# Tuning a nanobody against an Actinomycetospora L,D-transpeptidase

Target L,D-transpeptidase: MNGEDRPVRPRPGRWTARLGAVGTACAATLALGLGTASAQPTAAPAPATTPGTPCAATAKACLDLSGRTAWLTDGAGHVVAGPFAARGGTSRAPTPVGTFTVEKKVKNYWSKEFDAPMPNAVFFQPGIAFHEDSTRIPSNGCVHLSWSASQQFYNALKPGDPVQVVS

Starting nanobody: QVQLQESGGGLVQPGGSLRLSCAASGSIGSVSGVGWYRQAPGKQREPVAISYLDGIAMYAEPVKGRFTISRDNAQNKVYLQMNSLKPEDTAVYYCWLRDETLDEPSWGQGTQVTVSS

Folding the sequences together gives this model.
Amino acid sequence: MNGEDRPVRPRPGRWTARLGAVGTACAATLALGLGTASAQPTAAPAPATTPGTPCAATAKACLDLSGRTAWLTDGAGHVVAGPFAARGGTSRAPTPVGTFTVEKKVKNYWSKEFDAPMPNAVFFQPGIAFHEDSTRIPSNGCVHLSWSASQQFYNALKPGDPVQVVS
Amino acid sequence: QVQLQESGGGLVQPGGSLRLSCAASGSIGSVSGVGWYRQAPGKQREPVAISYLDGIAMYAEPVKGRFTISRDNAQNKVYLQMNSLKPEDTAVYYCWLRDETLDEPSWGQGTQVTVSS
Repeated sequence: MNGEDRPVRPRPGRWTARLGAVGTACAATLALGLGTASAQPTAAPAPATTPGTPCAATAKACLDLSGRTAWLTDGAGHVVAGPFAARGGTSRAPTPVGTFTVEKKVKNYWSKEFDAPMPNAVFFQPGIAFHEDSTRIPSNGCVHLSWSASQQFYNALKPGDPVQVVS
Repeated sequence: QVQLQESGGGLVQPGGSLRLSCAASGSIGSVSGVGWYRQAPGKQREPVAISYLDGIAMYAEPVKGRFTISRDNAQNKVYLQMNSLKPEDTAVYYCWLRDETLDEPSWGQGTQVTVSS
């Protein structure tokens, strides 16, 4: 397990067209520097995943539902912590797949809907959060983490941070 | 697997107090959660108060301000101080412990609390 933080300089996806200087069409014009080969920008590559996870490098939390595994990532292609055991919902009460953002955090959330504690809750959809609970029993859509993992998610994530859930 | 044994239940009049104790056969200082559930007649078992590793204590809404959970990790005991008791607090109270290394939580046998005049 490599939760080691590495300071890599991720770049936001920015297209740069590089003009190759192919100097030299000198057409009886006292050719001034020349013709540059027009480098057609390559198609934007698919967003790179953070190595070791199935999520885009931009994610700050990554959840693999079928693999029952979650990570904290830095939004720049590095795993900060994980892998952690993680358990989402059933097919009848699923955890949504896609890309979301952290909406709020509540340290001591008590769900009125389920009459149950949700410690270290990090919400990324209405009514759906990462929190501490059994990672061995399916949830009703929330994402269960161990105590230590939920605390790390709670401490690392902030409202607005990207959360990616893959199936 | 840790074994849990509750004590301290009984009959009390409304407005009264009780203190429940739970003795654990193993360490509670390293488990993710330890606390109390209750089951009233004809109802499902529900959480009441849970103490987590970092000193966080969480309470069900009907007991906030009236019940206090505490623990003694050195003696592996968990307590529930129940004040201002109401008839709706009548239930069997169960000690509960979640050890993250096990698939299932541990439960005590339960202790009856009856609040009646």

The target's site had a nonpolar stretch around Trp110, Pro117 and Pro119, a helix bearing Trp147, and a polar segment running from acidic Glu132 and Asp133 to basic Arg136. The binder's CDR2 and nearby framework covered the nonpolar residues, while CDR3 faced the polar segment. Numbering is sequential along each chain, not by an antibody scheme.

All structures and binding effects here were computed and would need confirming by experiment. Each mutant was compared with its parent, the best design so far.

## 1. Leu53Pro + Glu100Gln

Binder Leu53 lay against target Trp147. Binder Glu100 contacted target Ser146 and the Trp147 backbone, close to acidic Glu132. Under these mutations, predicted affinity went up sharply, and the mutant became the parent.

Pro53 kept the tryptophan contact. Gln100 rested on target Ser134 and hydrogen-bonded to Thr135 and the backbone of Asp133 and Thr135, while binder Tyr52 gained contact with target Glu132. Trading a repelled charge for a hydrogen-bonding amide probably helped, though neither mutation was tested alone.

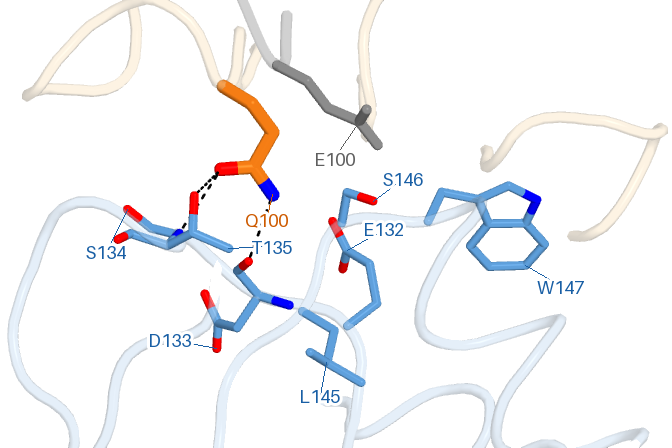
Glu100Gln, old side chain gray and new orange, with target residues including Glu132, Asp133 and Thr135 in blue. These views use one predicted model apiece and draw its polar contacts as dashes; only those that persist from model to model count as bonds in the text.

## 2. Ser32Asn + Ile56Thr

In CDR1, Ser32 hydrogen-bonded to target Glu132; in CDR2, Ile56 leaned on target Trp147. The pair was predicted to be neutral for binding and was not kept. Asn32 bonded to the target's Trp147 backbone instead, and Thr56 made only glancing contacts. Binder Asp54 gained packing and Tyr52 lost some, so the changes may have cancelled.

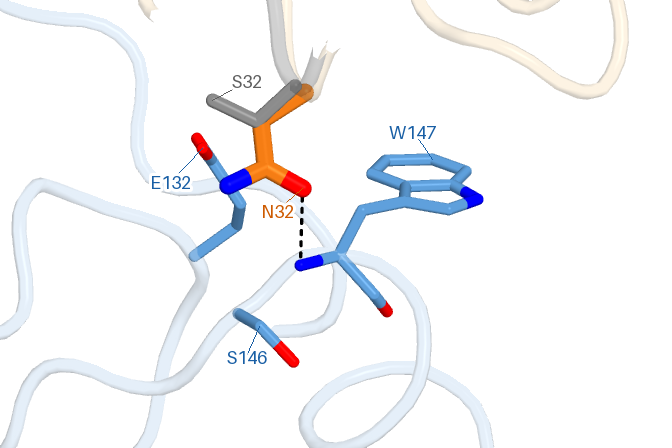
Ser32Asn with target Glu132, Ser146 and Trp147.

## 3. Tyr59Asn + Thr101Ser

CDR2's Tyr59 grazed target Trp110, and CDR3's Thr101 grazed target Arg136. In the model, these mutations seemed not to matter for binding, and the parent stayed. Both smaller residues kept the faint contacts, suggesting peripheral positions.

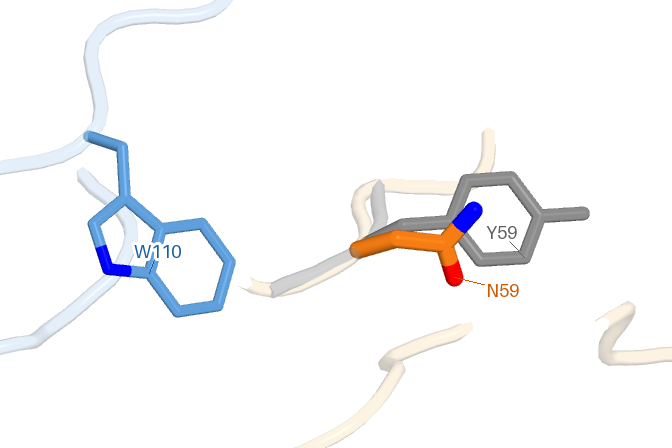
Tyr59Asn with target Trp110.

## 4. Ser32Met + Pro53Ser

Binder Ser32 bonded to target Glu132, and binder Pro53 sat against target Trp147. This mutant's predicted affinity decreased greatly. No reliable complex emerged, so the cause was uncertain, but methionine lacks serine's hydroxyl and serine offers an aromatic ring little nonpolar surface.

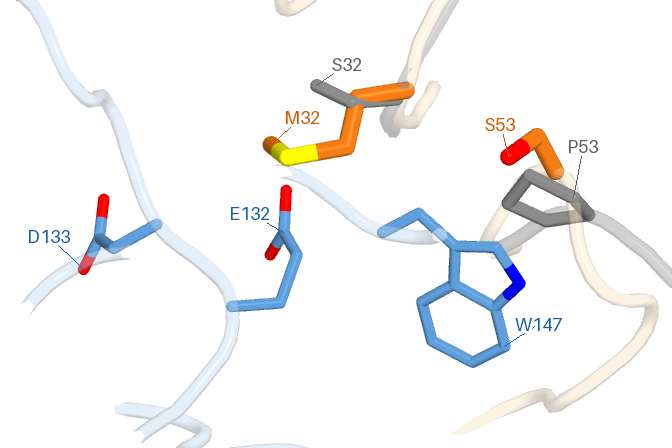
Ser32Met + Pro53Ser laid onto the parent's pose, with target Glu132, Asp133 and Trp147.

## 5. Tyr59Thr + Thr101Ser

Binder Tyr59 and Thr101 only brushed target Trp110 and Arg136, respectively. Applied to the parent, the pair was computed to be binding-neutral and was not retained. Both light contacts persisted, again suggesting that position 59 did not need its ring.

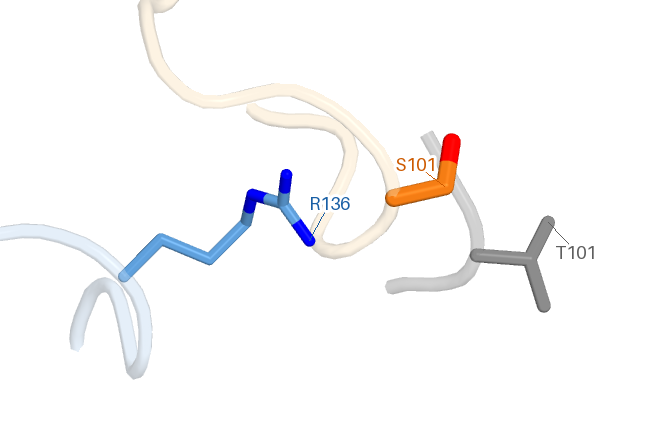
Thr101Ser with target Arg136.

## 6. Met58Thr + Asp103Gln

CDR2's Met58 nestled among target Asn108, Tyr109, Trp110, Pro117 and Pro119. CDR3's Asp103 formed a salt bridge with target Arg136. With these mutations, predicted affinity went down steeply, and the binder could not be placed confidently. Threonine's shorter reach, the lost charge, or both could have been responsible.

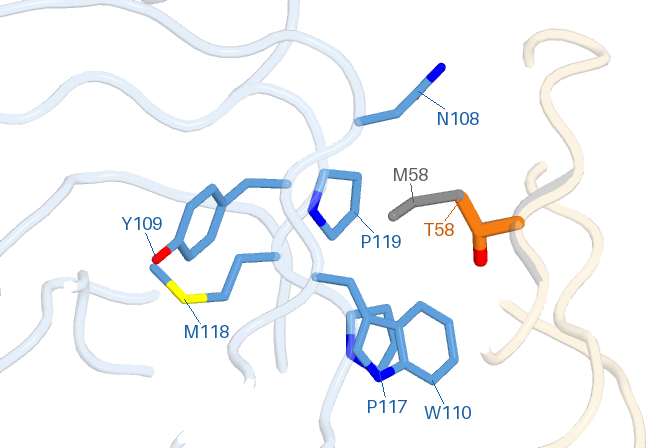
Met58Thr laid onto the parent's pose, with target residues including Trp110, Pro117 and Pro119.

## 7. Ser32Arg + Asp54Ser

Binder Ser32 and Asp54 hydrogen-bonded to target Glu132 and Gln151, respectively. The pair was strongly unfavorable for predicted binding and gave no trustworthy pose. Arginine may have been too bulky despite the nearby acid, and serine too short to replace aspartate.

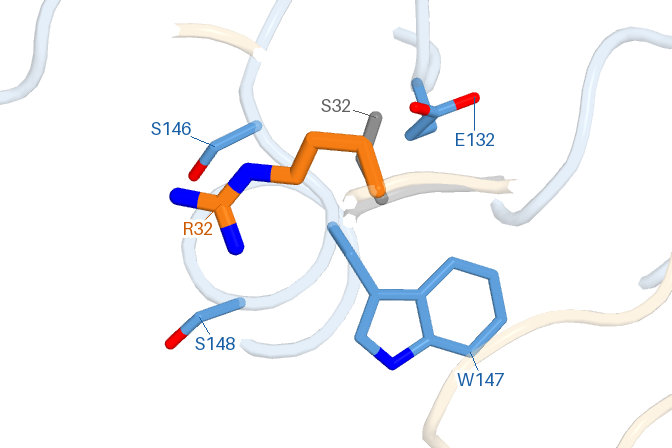
Ser32Arg laid onto the parent's pose, with target Glu132, Ser146, Trp147 and Ser148.

## 8. Gln100Asn + Thr101Tyr

Binder Gln100 held the target loop from Asp133 to Thr135, while binder Thr101 skimmed target Arg136. These mutations seemed to hurt modelled binding.

The pose shifted, leaving Asn100 just reaching target Ser146 and Tyr101 without a steady partner. Binder Leu102 lost its backbone bond to target Arg136, though binder Asp103 gained bonds to the loop. The shorter amide may have fallen short, or the tyrosine may have displaced CDR3.

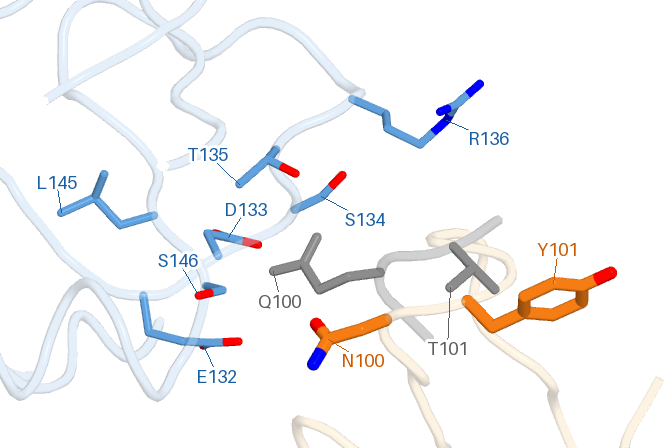
Gln100Asn + Thr101Tyr with target Glu132 through Arg136, Leu145 and Ser146.

## 9. Pro53Ser + Tyr59Phe

Binder Pro53 rested on target Trp147, and binder Tyr59 lightly touched target Trp110. Applied to the parent, the pair strongly disfavored predicted binding. The binder adopted a different pose, with Ser53 disengaged and Phe59 grazing target Trp110 and Asp115. Since position 59 had tolerated larger changes, losing proline was the likelier cause.

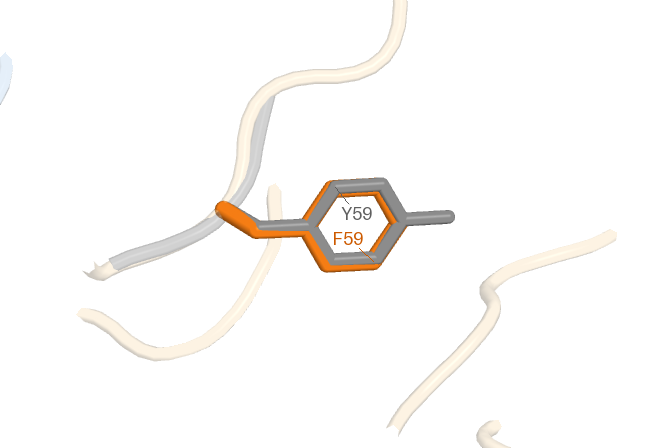
Tyr59Phe, with the parent laid onto the new pose and no target residue near enough to draw.

## 10. Ile50Trp + Pro53Ile

In CDR2, Ile50 and Pro53 contacted target Pro117 and Trp147, respectively. The mutant's computed affinity decreased greatly, and its placement was unresolved. Tryptophan may have crowded the interface, or branched isoleucine may have reshaped CDR2, although leucine had fitted at 53 in the starting design.

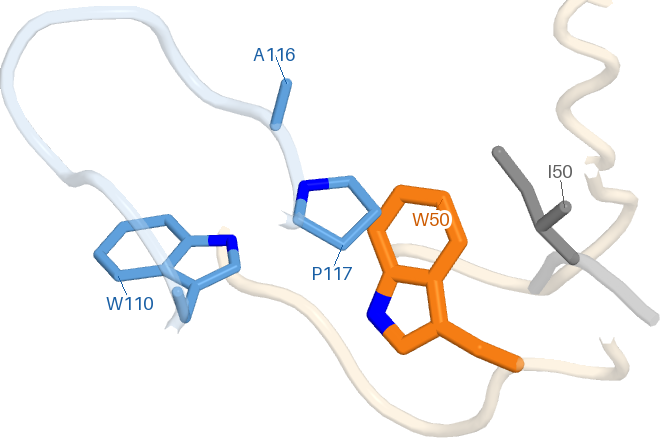
Ile50Trp with target Trp110, Ala116 and Pro117.

## 11. Gly33Val + Leu102Tyr

CDR1's Gly33 had no lasting target contact, and CDR3's Leu102 bonded through its backbone to target Arg136. Under these mutations, predicted affinity went up, and this mutant became the parent.

Val33 brushed target Glu132, Tyr102 kept the backbone bond, and binder Gln100 added packing against target Thr135. These small changes did not clearly explain the gain; either new residue might have steadied the binder's loops.

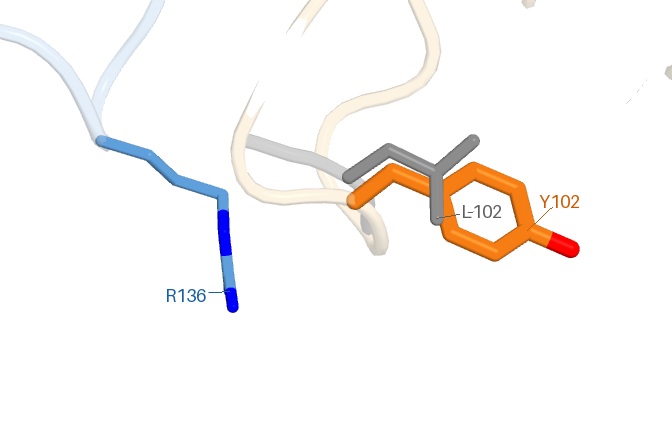
Leu102Tyr with target Arg136.

## 12. Gln100Arg + Tyr102Pro

Binder Gln100 gripped target Asp133 through Thr135, and binder Tyr102's backbone bonded to target Arg136. The pair was predicted to be highly unfavorable for binding.

Arg100 found no stable partner despite the nearby acids. Pro102 kept the backbone bond, but binder Asp103 traded its salt bridge for bonds to target Ser134 and Thr135. Losing the glutamine's network probably mattered, and proline may also have distorted CDR3.

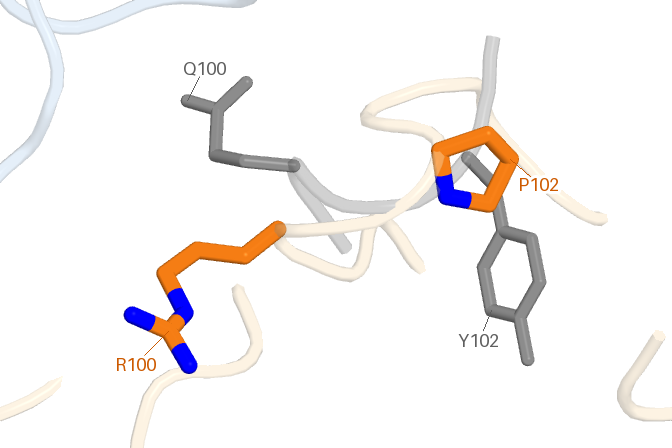
Gln100Arg + Tyr102Pro, with the parent laid onto the new pose and no target residue near enough to draw.

## 13. Val33Gly + Pro105Val

Binder Val33 and CDR3's Pro105 made marginal contact with target Glu132 and Ile137, respectively. The mutations seemed to hurt predicted binding badly. Neither replacement engaged the target, and binder Tyr52, Asp54 and Gln100 lost interactions with target Glu132, Trp147 and Asp133, respectively. Such scattered losses suggested that one or both old residues supported loop shape.

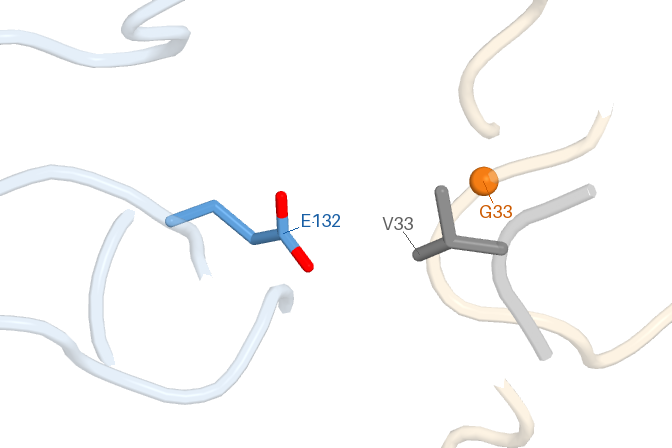
Val33Gly with target Glu132.

## 14. Val33Thr + Thr101Asp

Binder Val33 and Thr101 sat at the fringes of target Glu132 and Arg136, respectively. This mutant's modelled affinity decreased sharply. Both contacts stayed faint, and Asp101 formed no salt bridge, while binder Gln100 lost its bonds to the target backbone. Added polarity at 33 or charge at 101 may have pulled the glutamine out of position.

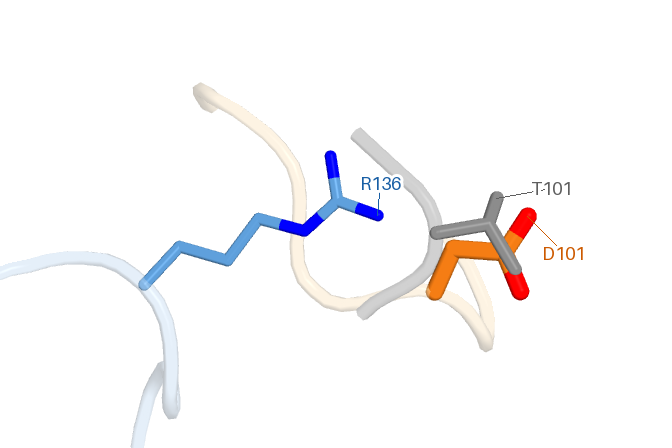
Thr101Asp with target Arg136.

## 15. Met58Lys + Asp103Asn

Binder Met58 filled the patch around target Trp110, and binder Asp103 paired with target Arg136. Applied to the parent, these mutations heavily disfavored computed binding, leaving no dependable pose. Lysine would bring charge to a largely nonpolar patch, while asparagine would forfeit the salt bridge; either could have been costly.

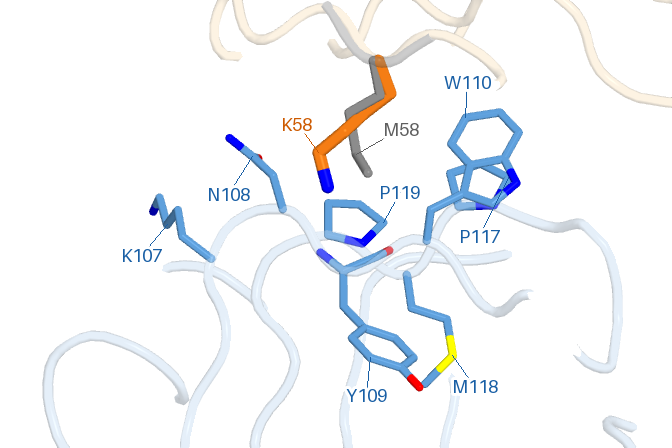
Met58Lys laid onto the parent's pose, with target residues including Lys107, Trp110 and Pro117.

## 16. Tyr52Ile + Tyr59Lys

In CDR2, Tyr52 spanned target Pro119, Glu132 and Trp147, while Tyr59 grazed target Trp110. With these mutations, predicted affinity went far down.

In the shifted pose, Ile52 retained only target Trp147, and Lys59 had no steady contact. Binder Asp54 swapped its bond to target Trp147 for a salt bridge with Lys107, and binder Ile56 and Gln100 each lost an interaction. Removing the broad ring at 52 was the likelier cause, though lysine's charge could have contributed.

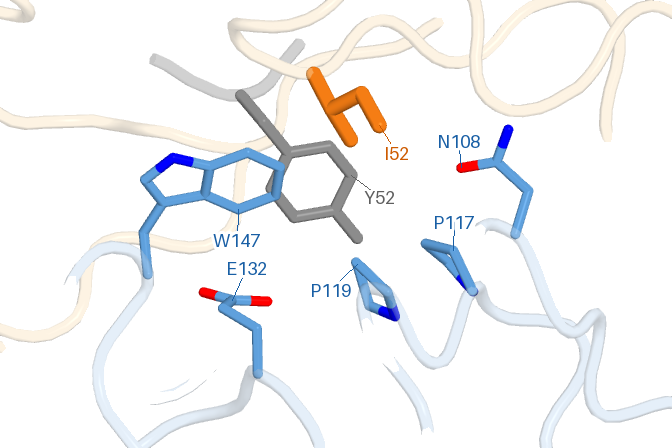
Tyr52Ile with target residues including Pro119, Glu132 and Trp147.

## 17. Met58Leu + Arg98Asp

Binder Met58 occupied the nonpolar patch, and CDR3's Arg98 formed salt bridges with target Glu132 and Asp133. The pair was very unfavorable for predicted binding, and no convincing complex was obtained. Placing an acid beside two acids plausibly caused repulsion, although branched leucine might also have fitted poorly.

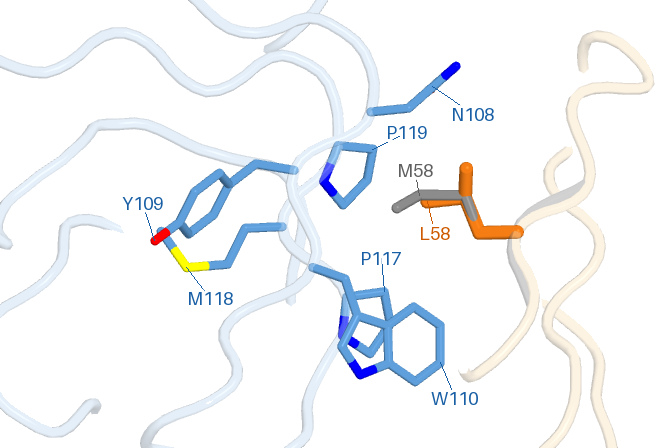
Met58Leu laid onto the parent's pose, with target residues including Trp110, Pro117 and Pro119.

## What the predictions favored

The best design was mutant 11, carrying Gly33Val + Leu53Pro + Glu100Gln + Leu102Tyr. Its interface was modelled confidently, and its predicted binding was far better than the starting nanobody's.

Final nanobody: QVQLQESGGGLVQPGGSLRLSCAASGSIGSVSVVGWYRQAPGKQREPVAISYPDGIAMYAEPVKGRFTISRDNAQNKVYLQMNSLKPEDTAVYYCWLRDQTYDEPSWGQGTQVTVSS

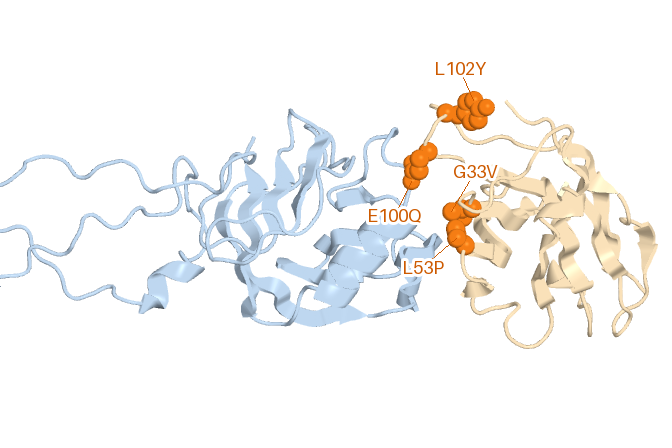
The final complex, target pale blue and binder pale orange, with side chains changed from the start as orange spheres.

Against the target's tryptophans and prolines, the predictions favored well-fitted nonpolar side chains on the binder: flexible Met58, aromatic Tyr52 and compact Pro53, supported by Pro47, Ile56 and Ala60. Binder Asp54 added hydrogen bonds to target Trp147 and Gln151.

Along the polar segment, they favored a positive binder residue at 98 for target Glu132 and Asp133, a neutral amide with glutamine's reach at 100, and an acid at 103 for target Arg136. Binder Val33 and Tyr102 helped as a pair, perhaps indirectly. Binder position 59 tolerated asparagine or threonine, and 101 tolerated serine.

Because mutations came in pairs, individual preferences remained inferences. The predictions argued against bulky binder residues at 32 or 50, polar ones at 53 or 58, losing the ring at 52, removing the charges at 98 or 103, and disturbing Gln100's hold on the target loop.